# Fitting a helical minibinder to a proline-rich surface

A run of prolines poses a chemical problem for a binder. Its rings offer small nonpolar surfaces and no backbone NH groups, so recognition must rely on shape, carbonyl oxygens and neighboring residues. The site on this target, a DUF7000 domain-containing protein from Eubacteriales, combines such a loop with a strand and a partly polar helix.

Target sequence: MNLDPALLETYRTLLQTTDLQKAYQEFIRLFRFLRNELERQLPDFRFQSGITENAMDYAYFSFTNPALKEKGLKLVVVFDHKKFRLEVWLSGVNRTAQCRWAEHWSACPPPMELTQNPSHTDFVVRLPVETDLCDGNKTVAAVGEATEQLFQILAF

Starting binder sequence: MSEEEKKEKREFLEEVLAFFEKQMKKIEKKYAGKGEDGAKEFRAEVAQLMAFKKSLLKNYFGIDLDEQ

Predicted starting complex, target first:
């Protein structure tokens, strides 16, 4: 295995000449704060321990409660680094549940997105979260509201 | 906001309204012919749908159905 020299140079340049590393660390502090505050506000849910970072692709944490778990479902808060966007996902706990629930709805109201490929996506329904990421409290509130809206679609 | 963005937002709003109209028709069909025996459940399902519609329109389209 050989590294791409152009990509390695790009990585070196960004680390040495910009605040990229500090900015990433600041984002991770926000994302951990988000997870911890949601856990405090949602005591009937069981949350993933901490957060998951994935090579600056996604950062995420999952949570569920007995009602969702009985249905084979969980919620996931996701940050997509490339899109620079928070989302909340309604996901199956396994591929069988994922495909079953994707067939349940023929459509979802925008801006909710129903998966078009449940066997290859990690969400059944996803909802973007629009907020001021610099404001931790607004971010927590916006994600909580998106979570509630995704919970509401289960009745339909 | 560009004209293309304004058009896209109108199209999304139309999709939202169409979704809720379709769901309302489904609820009406589900309780058709049940008379008073199904009236409480009908009202509960309509209230759920309208609460969802109100929150979605407010949060993503800036439309508050409780105001003019």
């Amino acid at each position: 295995m050989n590294l791409d020299p152009a990509l390695l140079e790009t990585y070196r340049t960004l680390l040495q000449t910009t605040d990229l590393q500090k900015a990433y660390q600041e984002f991770i502090r926000l994302f951990r704060f988000l997870r911890n505050e949601l856990e405090r506000q949602l005591p009937d849910f069981r949350f993933q321990s901490g957060i998951t970072e994935n090579a600056m692709d996604y950062a995420y944490f999952s949570f569920t409660n007995p009602a969702l778990k009985e249905k084979g479902l969980k919620l996931v808060v996701v940050f997509d680094h490339k899109k620079f966007r928070l989302e909340v996902w309604l996901s199956g706990v396994n591929r069988t549940a994922q495909c079953r629930w994707a067939e349940h709805w023929s459509a979802c109201p925008p801006p909710m997105e129903l998966t078009q490929n449940p066997s290859h996506t990690d969400f059944v329904v996803r909802l973007p979260v629009e907020t001021d990421l610099c404001d931790g409290n607004k971010t927590v509130a916006a994600v909580g509201e998106a979570t509630e809206q995704l919970f509401q679609i289960l009745a339909f | 906001m560009s004209e293309e963005e304004k058009k896209e937002k109108r199209e999304f709003l139309e999709e939202v309204l169409a979704f809720f109209e379709k769901q309302m028709k489904k609820i009406e069909k589900k309780y058709a012919g049940k008379g008073e025996d199904g009236a409480k459940e009908f009202r509960a399902e309509v209230a759920q749908l309208m609460a969802f519609k109100k929150s979605l329109l407010k949060n993503y389209f800036g439309i508050d159905l409780d105001e003019q």

All structures and outcomes here come from computational prediction, with nothing measured in a laboratory. Each candidate makes one mutation in the template, the best design so far, and is compared with it. The binder has 68 residues, and every residue numbered above 100 belongs to the target.

## 1. F52I

What happens when Phe52, in the binder's second helix, becomes isoleucine?

Predicted affinity is far lower. Phe52 nestles among the target's Pro109, Met112, Gln149, Gln152, Ile153 and Phe156, whereas the isoleucine candidate cannot be placed reliably on the target. Both residues are hydrophobic, which suggests that the ring's size and flat shape matter.

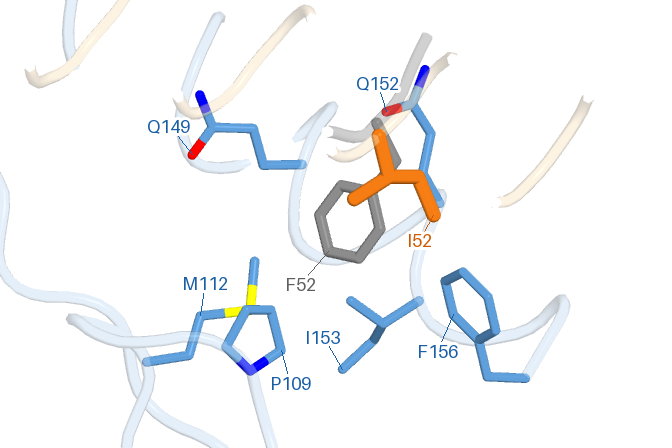
F52I beside target Pro109, Met112, Gln149, Gln152, Ile153 and Phe156, with the old side chain gray, the new one orange and target residues blue. The close-ups each come from a single predicted structure, whose polar contacts are dashed; the description keeps to bonds found in a majority of the models.

## 2. F19W

How does tryptophan fare in place of Phe19, in the first helix?

The mutation is computed to be favorable. Phenylalanine touches target Cys108 and Pro109. Tryptophan keeps both, reaches Ile153 and Phe156, and hydrogen-bonds to the backbone of Ala107. Its larger ring system and NH donor probably suit a spot where nonpolar surface adjoins exposed backbone. This candidate becomes the template.

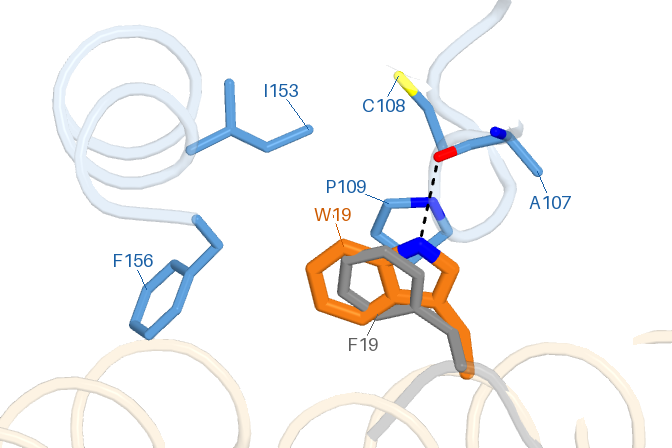
F19W with target Ala107, Cys108, Pro109, Ile153 and Phe156.

## 3. L56R

What does exchanging Leu56 in the second helix for a long, charged arginine do?

Predicted affinity is about the same. Leucine rests against target Pro109. With arginine, the binder sits differently, and the new residue hydrogen-bonds to His104 and the backbones of His104 and Trp105 while touching Trp105 and Phe156. These new bonds bring no net gain, so Leu56 stays.

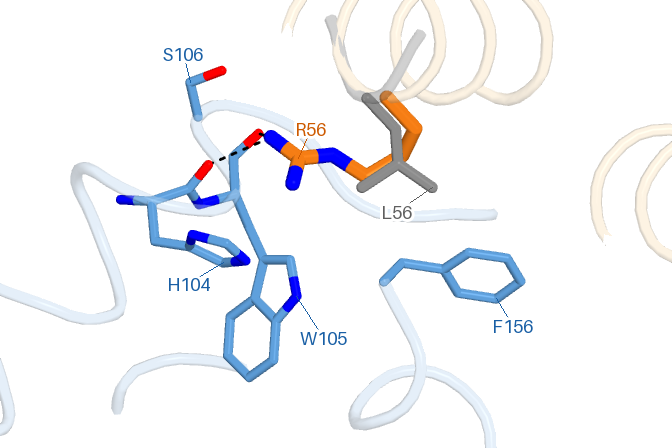
L56R, with the old binder overlaid on the new pose, near target His104, Trp105, Ser106 and Phe156.

## 4. N59T

Does it matter whether position 59, in the second helix, holds asparagine or threonine?

Yes, predicted affinity is higher with threonine. Asparagine only grazes Glu145 and Gln149 on the target helix, while threonine hydrogen-bonds to both. Its hydroxyl can both donate and accept, which plausibly suits this polar pair. Binder Leu56 also gains contact with Gln149. N59T is carried forward.

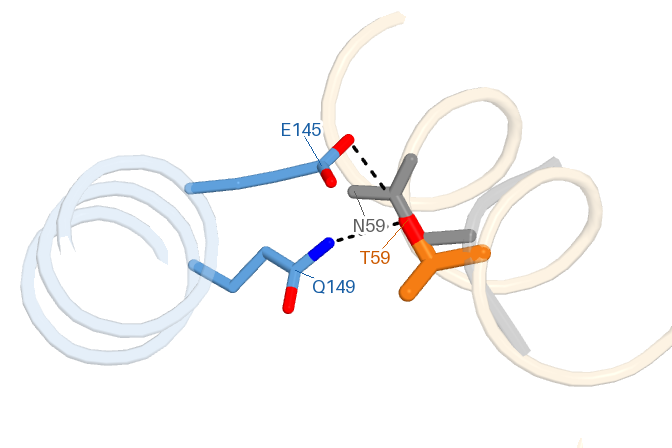
N59T with target Glu145 and Gln149.

## 5. L49V

What follows from shortening Leu49, in the second helix, to valine?

The computed effect is neutral. Either side chain leans on target Phe156, and binder Gln48 gains contact with Ala155. A smaller hydrophobic residue appears adequate here, but the template keeps leucine.

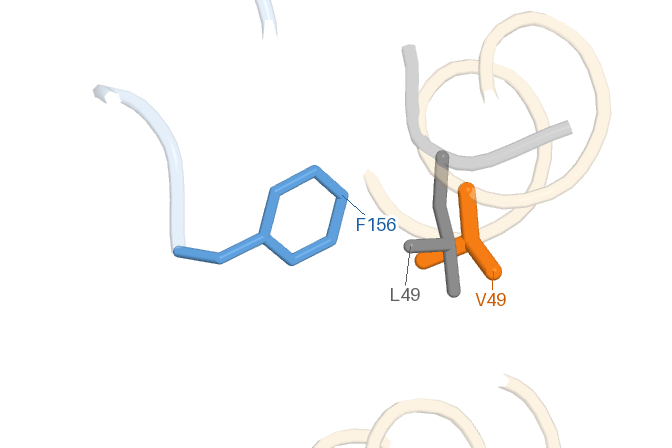
L49V with target Phe156.

## 6. Y60E

How does the binder respond when Tyr60, in its second helix, becomes glutamate?

This mutation is computed to be unfavorable. Tyrosine lies against target Pro111, Leu127 and Glu130 and hydrogen-bonds to the backbone of Pro128. Glutamate retains only Pro111, and binder Leu56 loses Gln149. The likely cost is the lost link to the target strand, perhaps compounded by negative charge near Glu130.

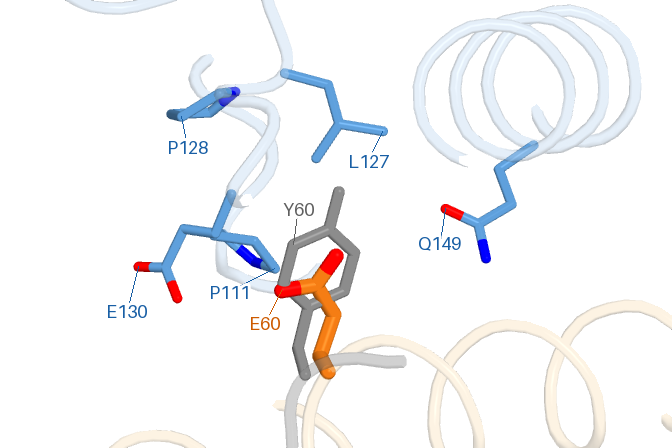
Y60E with target Pro111, Leu127, Pro128, Glu130 and Gln149.

## 7. Q48K

What is the effect of lysine in place of Gln48, in the second helix?

Predicted affinity is higher. Glutamine only brushes target Ala155 and Phe156, and lysine only brushes Phe156, so the contacts do not explain the gain. Attraction to the target's nearby C-terminus is possible but speculative. Lys48 joins Trp19 and Thr59 in the template.

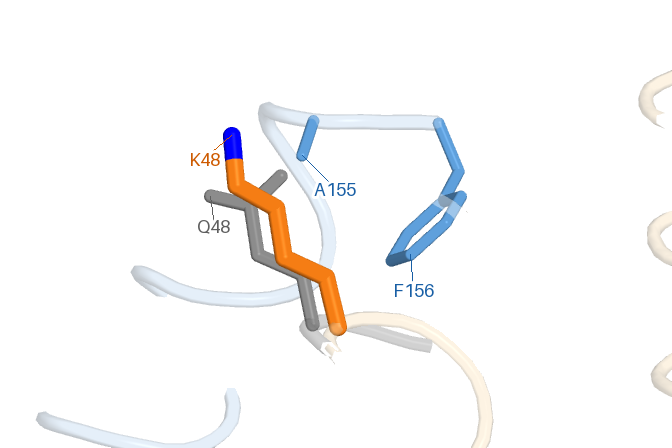
Q48K with target Ala155 and Phe156.

## 8. F61V

What happens when the second helix trades Phe61 for valine?

Little changes in predicted affinity. Phenylalanine just skims target Pro110, and valine makes no consistent target contact, while binder Phe12 picks up Pro111. The ring at 61 seems peripheral to the interface. The template is unchanged.

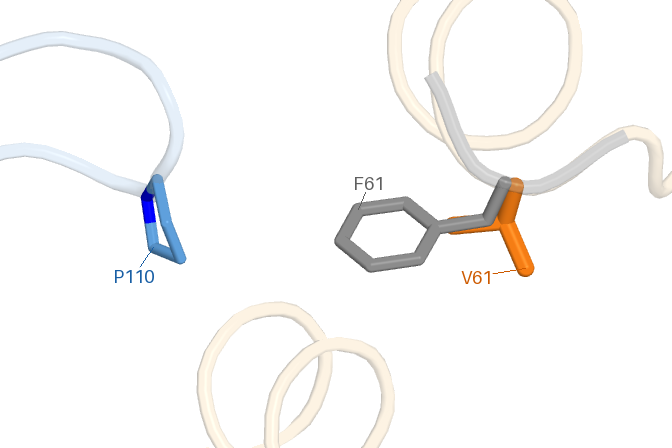
F61V with target Pro110.

## 9. Y60V

How does small, nonpolar valine compare with Tyr60?

It is computed to be strongly unfavorable. Valine touches target Pro111 but gives up Leu127 and the hydrogen bond to the Pro128 backbone, and binder Leu56 again loses Gln149. Valine is uncharged, so repulsion cannot be the whole story at this position. Reach and hydrogen bonding probably count.

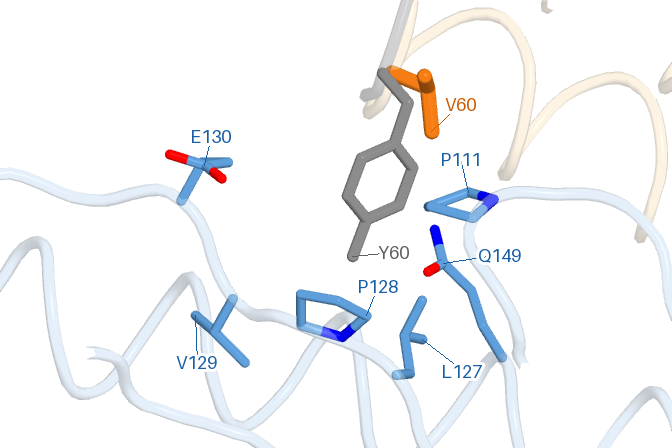
Y60V with target Pro111, Leu127, Pro128, Val129, Glu130 and Gln149.

## 10. F52R

What results from putting arginine in place of binder Phe52?

Predicted affinity is much lower. Phenylalanine spans the target's proline loop and helix, but with arginine no dependable bound arrangement emerges. Arginine has ample length, yet burying its charge among Pro109, Met112, Ile153 and Phe156 would presumably be costly.

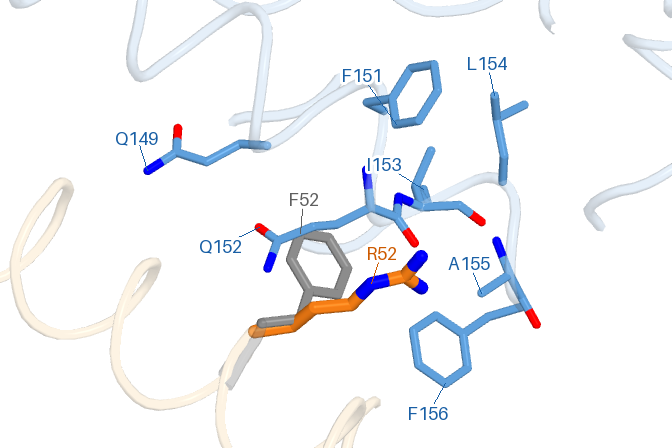
F52R, overlaid on the earlier design's pose, with target Gln149, Gln152, Ile153, Phe156 and their neighbors.

## 11. T59I

Isoleucine branches at the same carbon as threonine, so how does it perform at binder position 59?

The swap gives lower predicted affinity. Isoleucine still touches target Glu145 and Gln149 but loses threonine's hydrogen bonds to both. Elsewhere, binder Lys22 gains a hydrogen bond to Ser106, and Leu56 loses Gln149. Together with the asparagine comparison, this points to a well-placed hydroxyl as threonine's advantage. Thr59 stays.

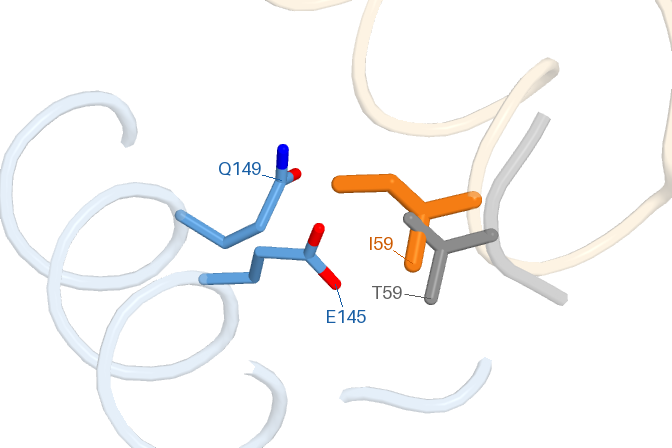
T59I with target Glu145 and Gln149.

## 12. L17I

Does changing Leu17, in the first helix, to its isomer isoleucine make a difference?

No, predicted affinity holds steady. Neither residue makes lasting contact with the target, so moving the branch point probably leaves the binding face undisturbed. Leu17 remains.

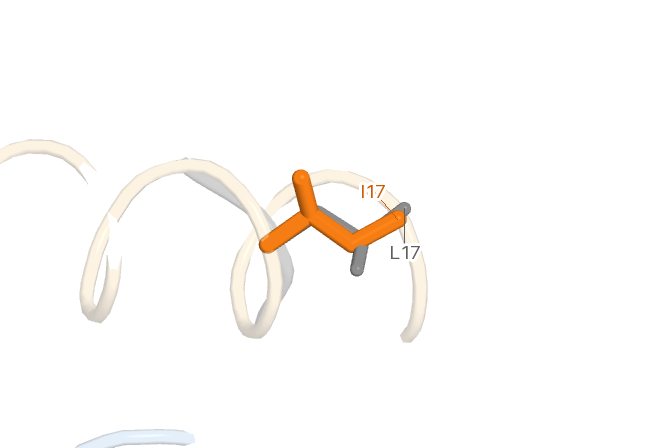
L17I, with no target residue close enough to be drawn.

## 13. W19Y

What does tyrosine do in place of binder Trp19?

Predicted affinity is lower. Tyrosine keeps target Cys108 and Pro109 but loses Ile153, Phe156 and Ala107, including the backbone hydrogen bond. Its contacts match those of the original phenylalanine, suggesting that a ring with a donor still needs the indole's geometry.

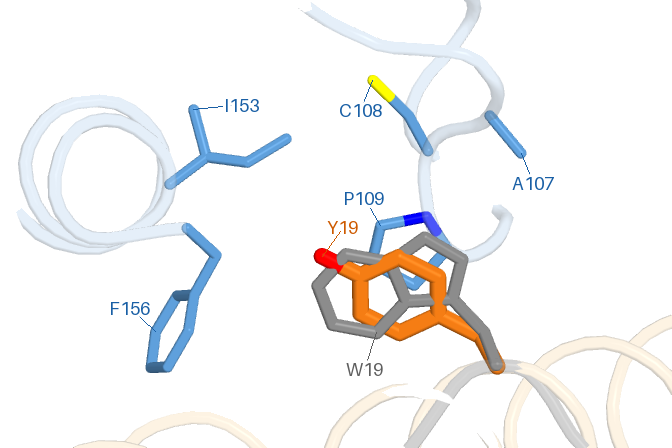
W19Y with target Ala107, Cys108, Pro109, Ile153 and Phe156.

## 14. W19M

And what if Trp19 becomes flexible methionine?

The result is computed to be unfavorable. Methionine lies along target Cys108, Pro109 and Pro110, without tryptophan's bond to Ala107 or its reach to Ile153 and Phe156. Binder Phe20 gains Pro109 and Phe156, and Gln23 also meets Phe156. However, Phe52 loses Gln149, and Tyr60 loses Leu127 and its bond to Pro128. Trp19, which stays, may therefore help seat the wider interface.

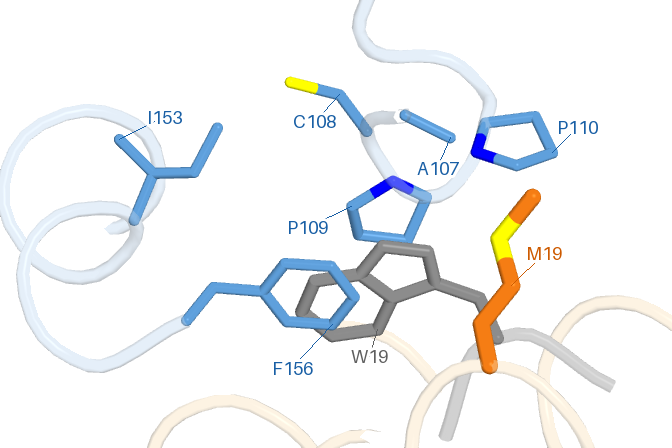
W19M with target Ala107, Cys108, Pro109, Pro110, Ile153 and Phe156.

## 15. A51V

What comes of enlarging Ala51, in the second helix, to valine?

The candidate is about level with the template in predicted affinity. Both residues make only glancing contact with target Gln152, so the added bulk apparently finds nothing to fill. Alanine is retained.

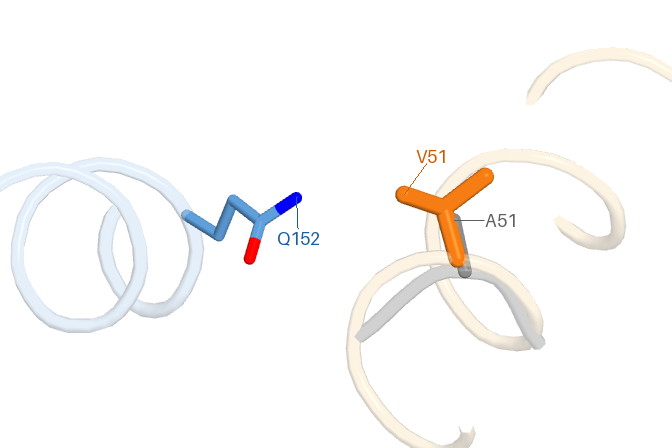
A51V with target Gln152.

## 16. V16A

What comes of trimming Val16, in the first helix, to alanine?

This mutation is computed to be favorable. Valine presses against target Pro110, whereas alanine only grazes Pro109 and Pro110. Meanwhile, binder Phe20 gains Pro109, and Leu56 gains Pro111 while losing Gln149. The smaller residue may let its neighbors settle against the proline loop. V16A enters the template.

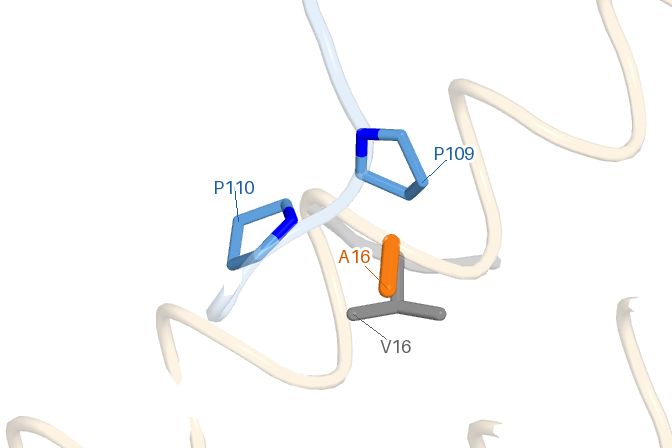
V16A with target Pro109 and Pro110.

## 17. F52T

How does this template respond to threonine in place of Phe52?

Its predicted affinity is far lower. No trustworthy complex is obtained, so threonine's contacts cannot be described. A short, polar side chain probably cannot fill the space the ring occupies between target Pro109, Met112, Ile153 and Phe156.

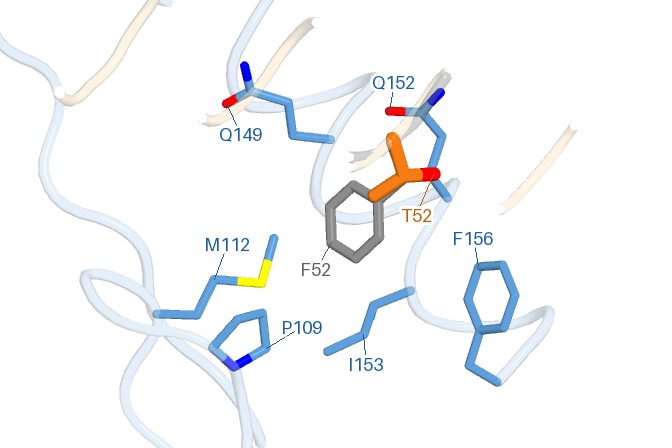
F52T, overlaid on the earlier design's pose, with target Pro109, Met112, Gln149, Gln152, Ile153 and Phe156.

## 18. F12K

What happens when Phe12, in the first helix, becomes lysine?

Predicted affinity is essentially unchanged. Both residues touch target Pro110, and binder Phe61 gains contact with that proline too. Lysine's hydrocarbon stem may stand in for the ring while its charge stays in water. The template keeps Phe12.

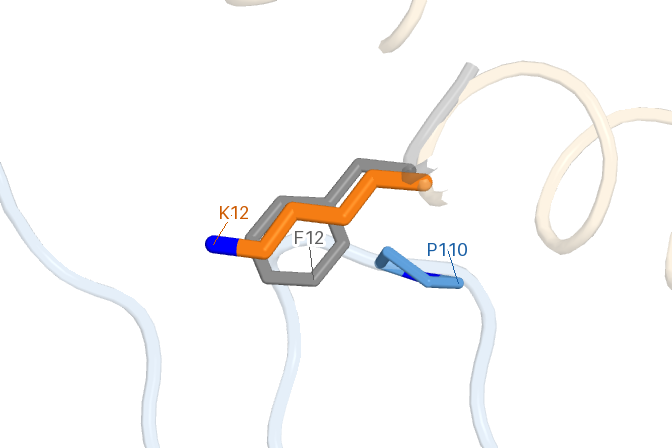
F12K with target Pro110.

## 19. Y60T

Threonine and tyrosine each carry a hydroxyl, so how do they compare at binder position 60?

Threonine is computed to be unfavorable. It keeps target Pro111 but loses Leu127, Glu130 and the bond to the Pro128 backbone, while binder Thr59 loses its hydrogen bond to Glu145. The hydroxyl probably sits too close to the helix to reach the strand. Tyr60 stays.

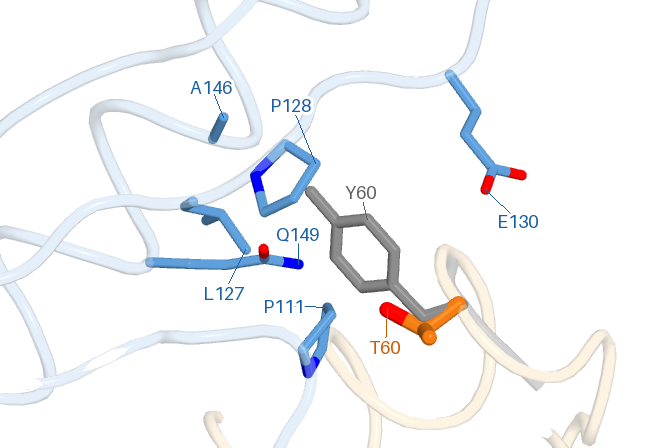
Y60T with target Pro111, Leu127, Pro128, Glu130, Ala146 and Gln149.

## The final design and what the target favors

The best design carries V16A, F19W, Q48K and N59T. Its predicted affinity is far higher than that of the start, and its interface is modelled with confidence.

Final binder sequence: MSEEEKKEKREFLEEALAWFEKQMKKIEKKYAGKGEDGAKEFRAEVAKLMAFKKSLLKTYFGIDLDEQ

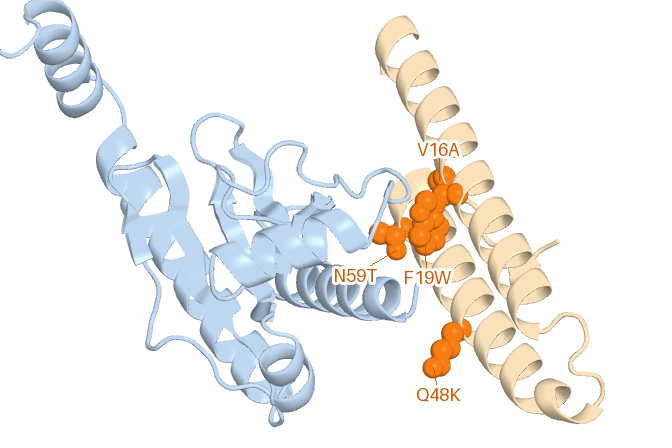
The whole final complex, with the target pale blue, the binder pale orange and side chains that differ from the start as orange spheres.

The predictions favor an interface carried by three aromatic binder residues. Phe52 sits between the target's proline loop and helix, and isoleucine, arginine and threonine are each strongly unfavorable there. Trp19 reaches from the loop to Ile153 and Phe156 while bonding to the Ala107 backbone, outperforming phenylalanine, tyrosine and methionine. Tyr60 reaches Leu127 and the Pro128 backbone, which glutamate, valine and threonine do not.

Around these anchors, the predictions favor threonine's hydroxyl at 59, facing target Glu145 and Gln149, and a small residue at 16, beside the prolines. Lysine is preferred to glutamine at 48, for reasons the contacts leave open. Binder positions 12, 17, 49, 51, 56 and 61 each tolerate the one substitution tried, although arginine at 56 changes the pose. To preserve predicted affinity, avoid shrinking or charging the aromatic anchors, removing the hydroxyl at 59, or crowding the proline loop at 16.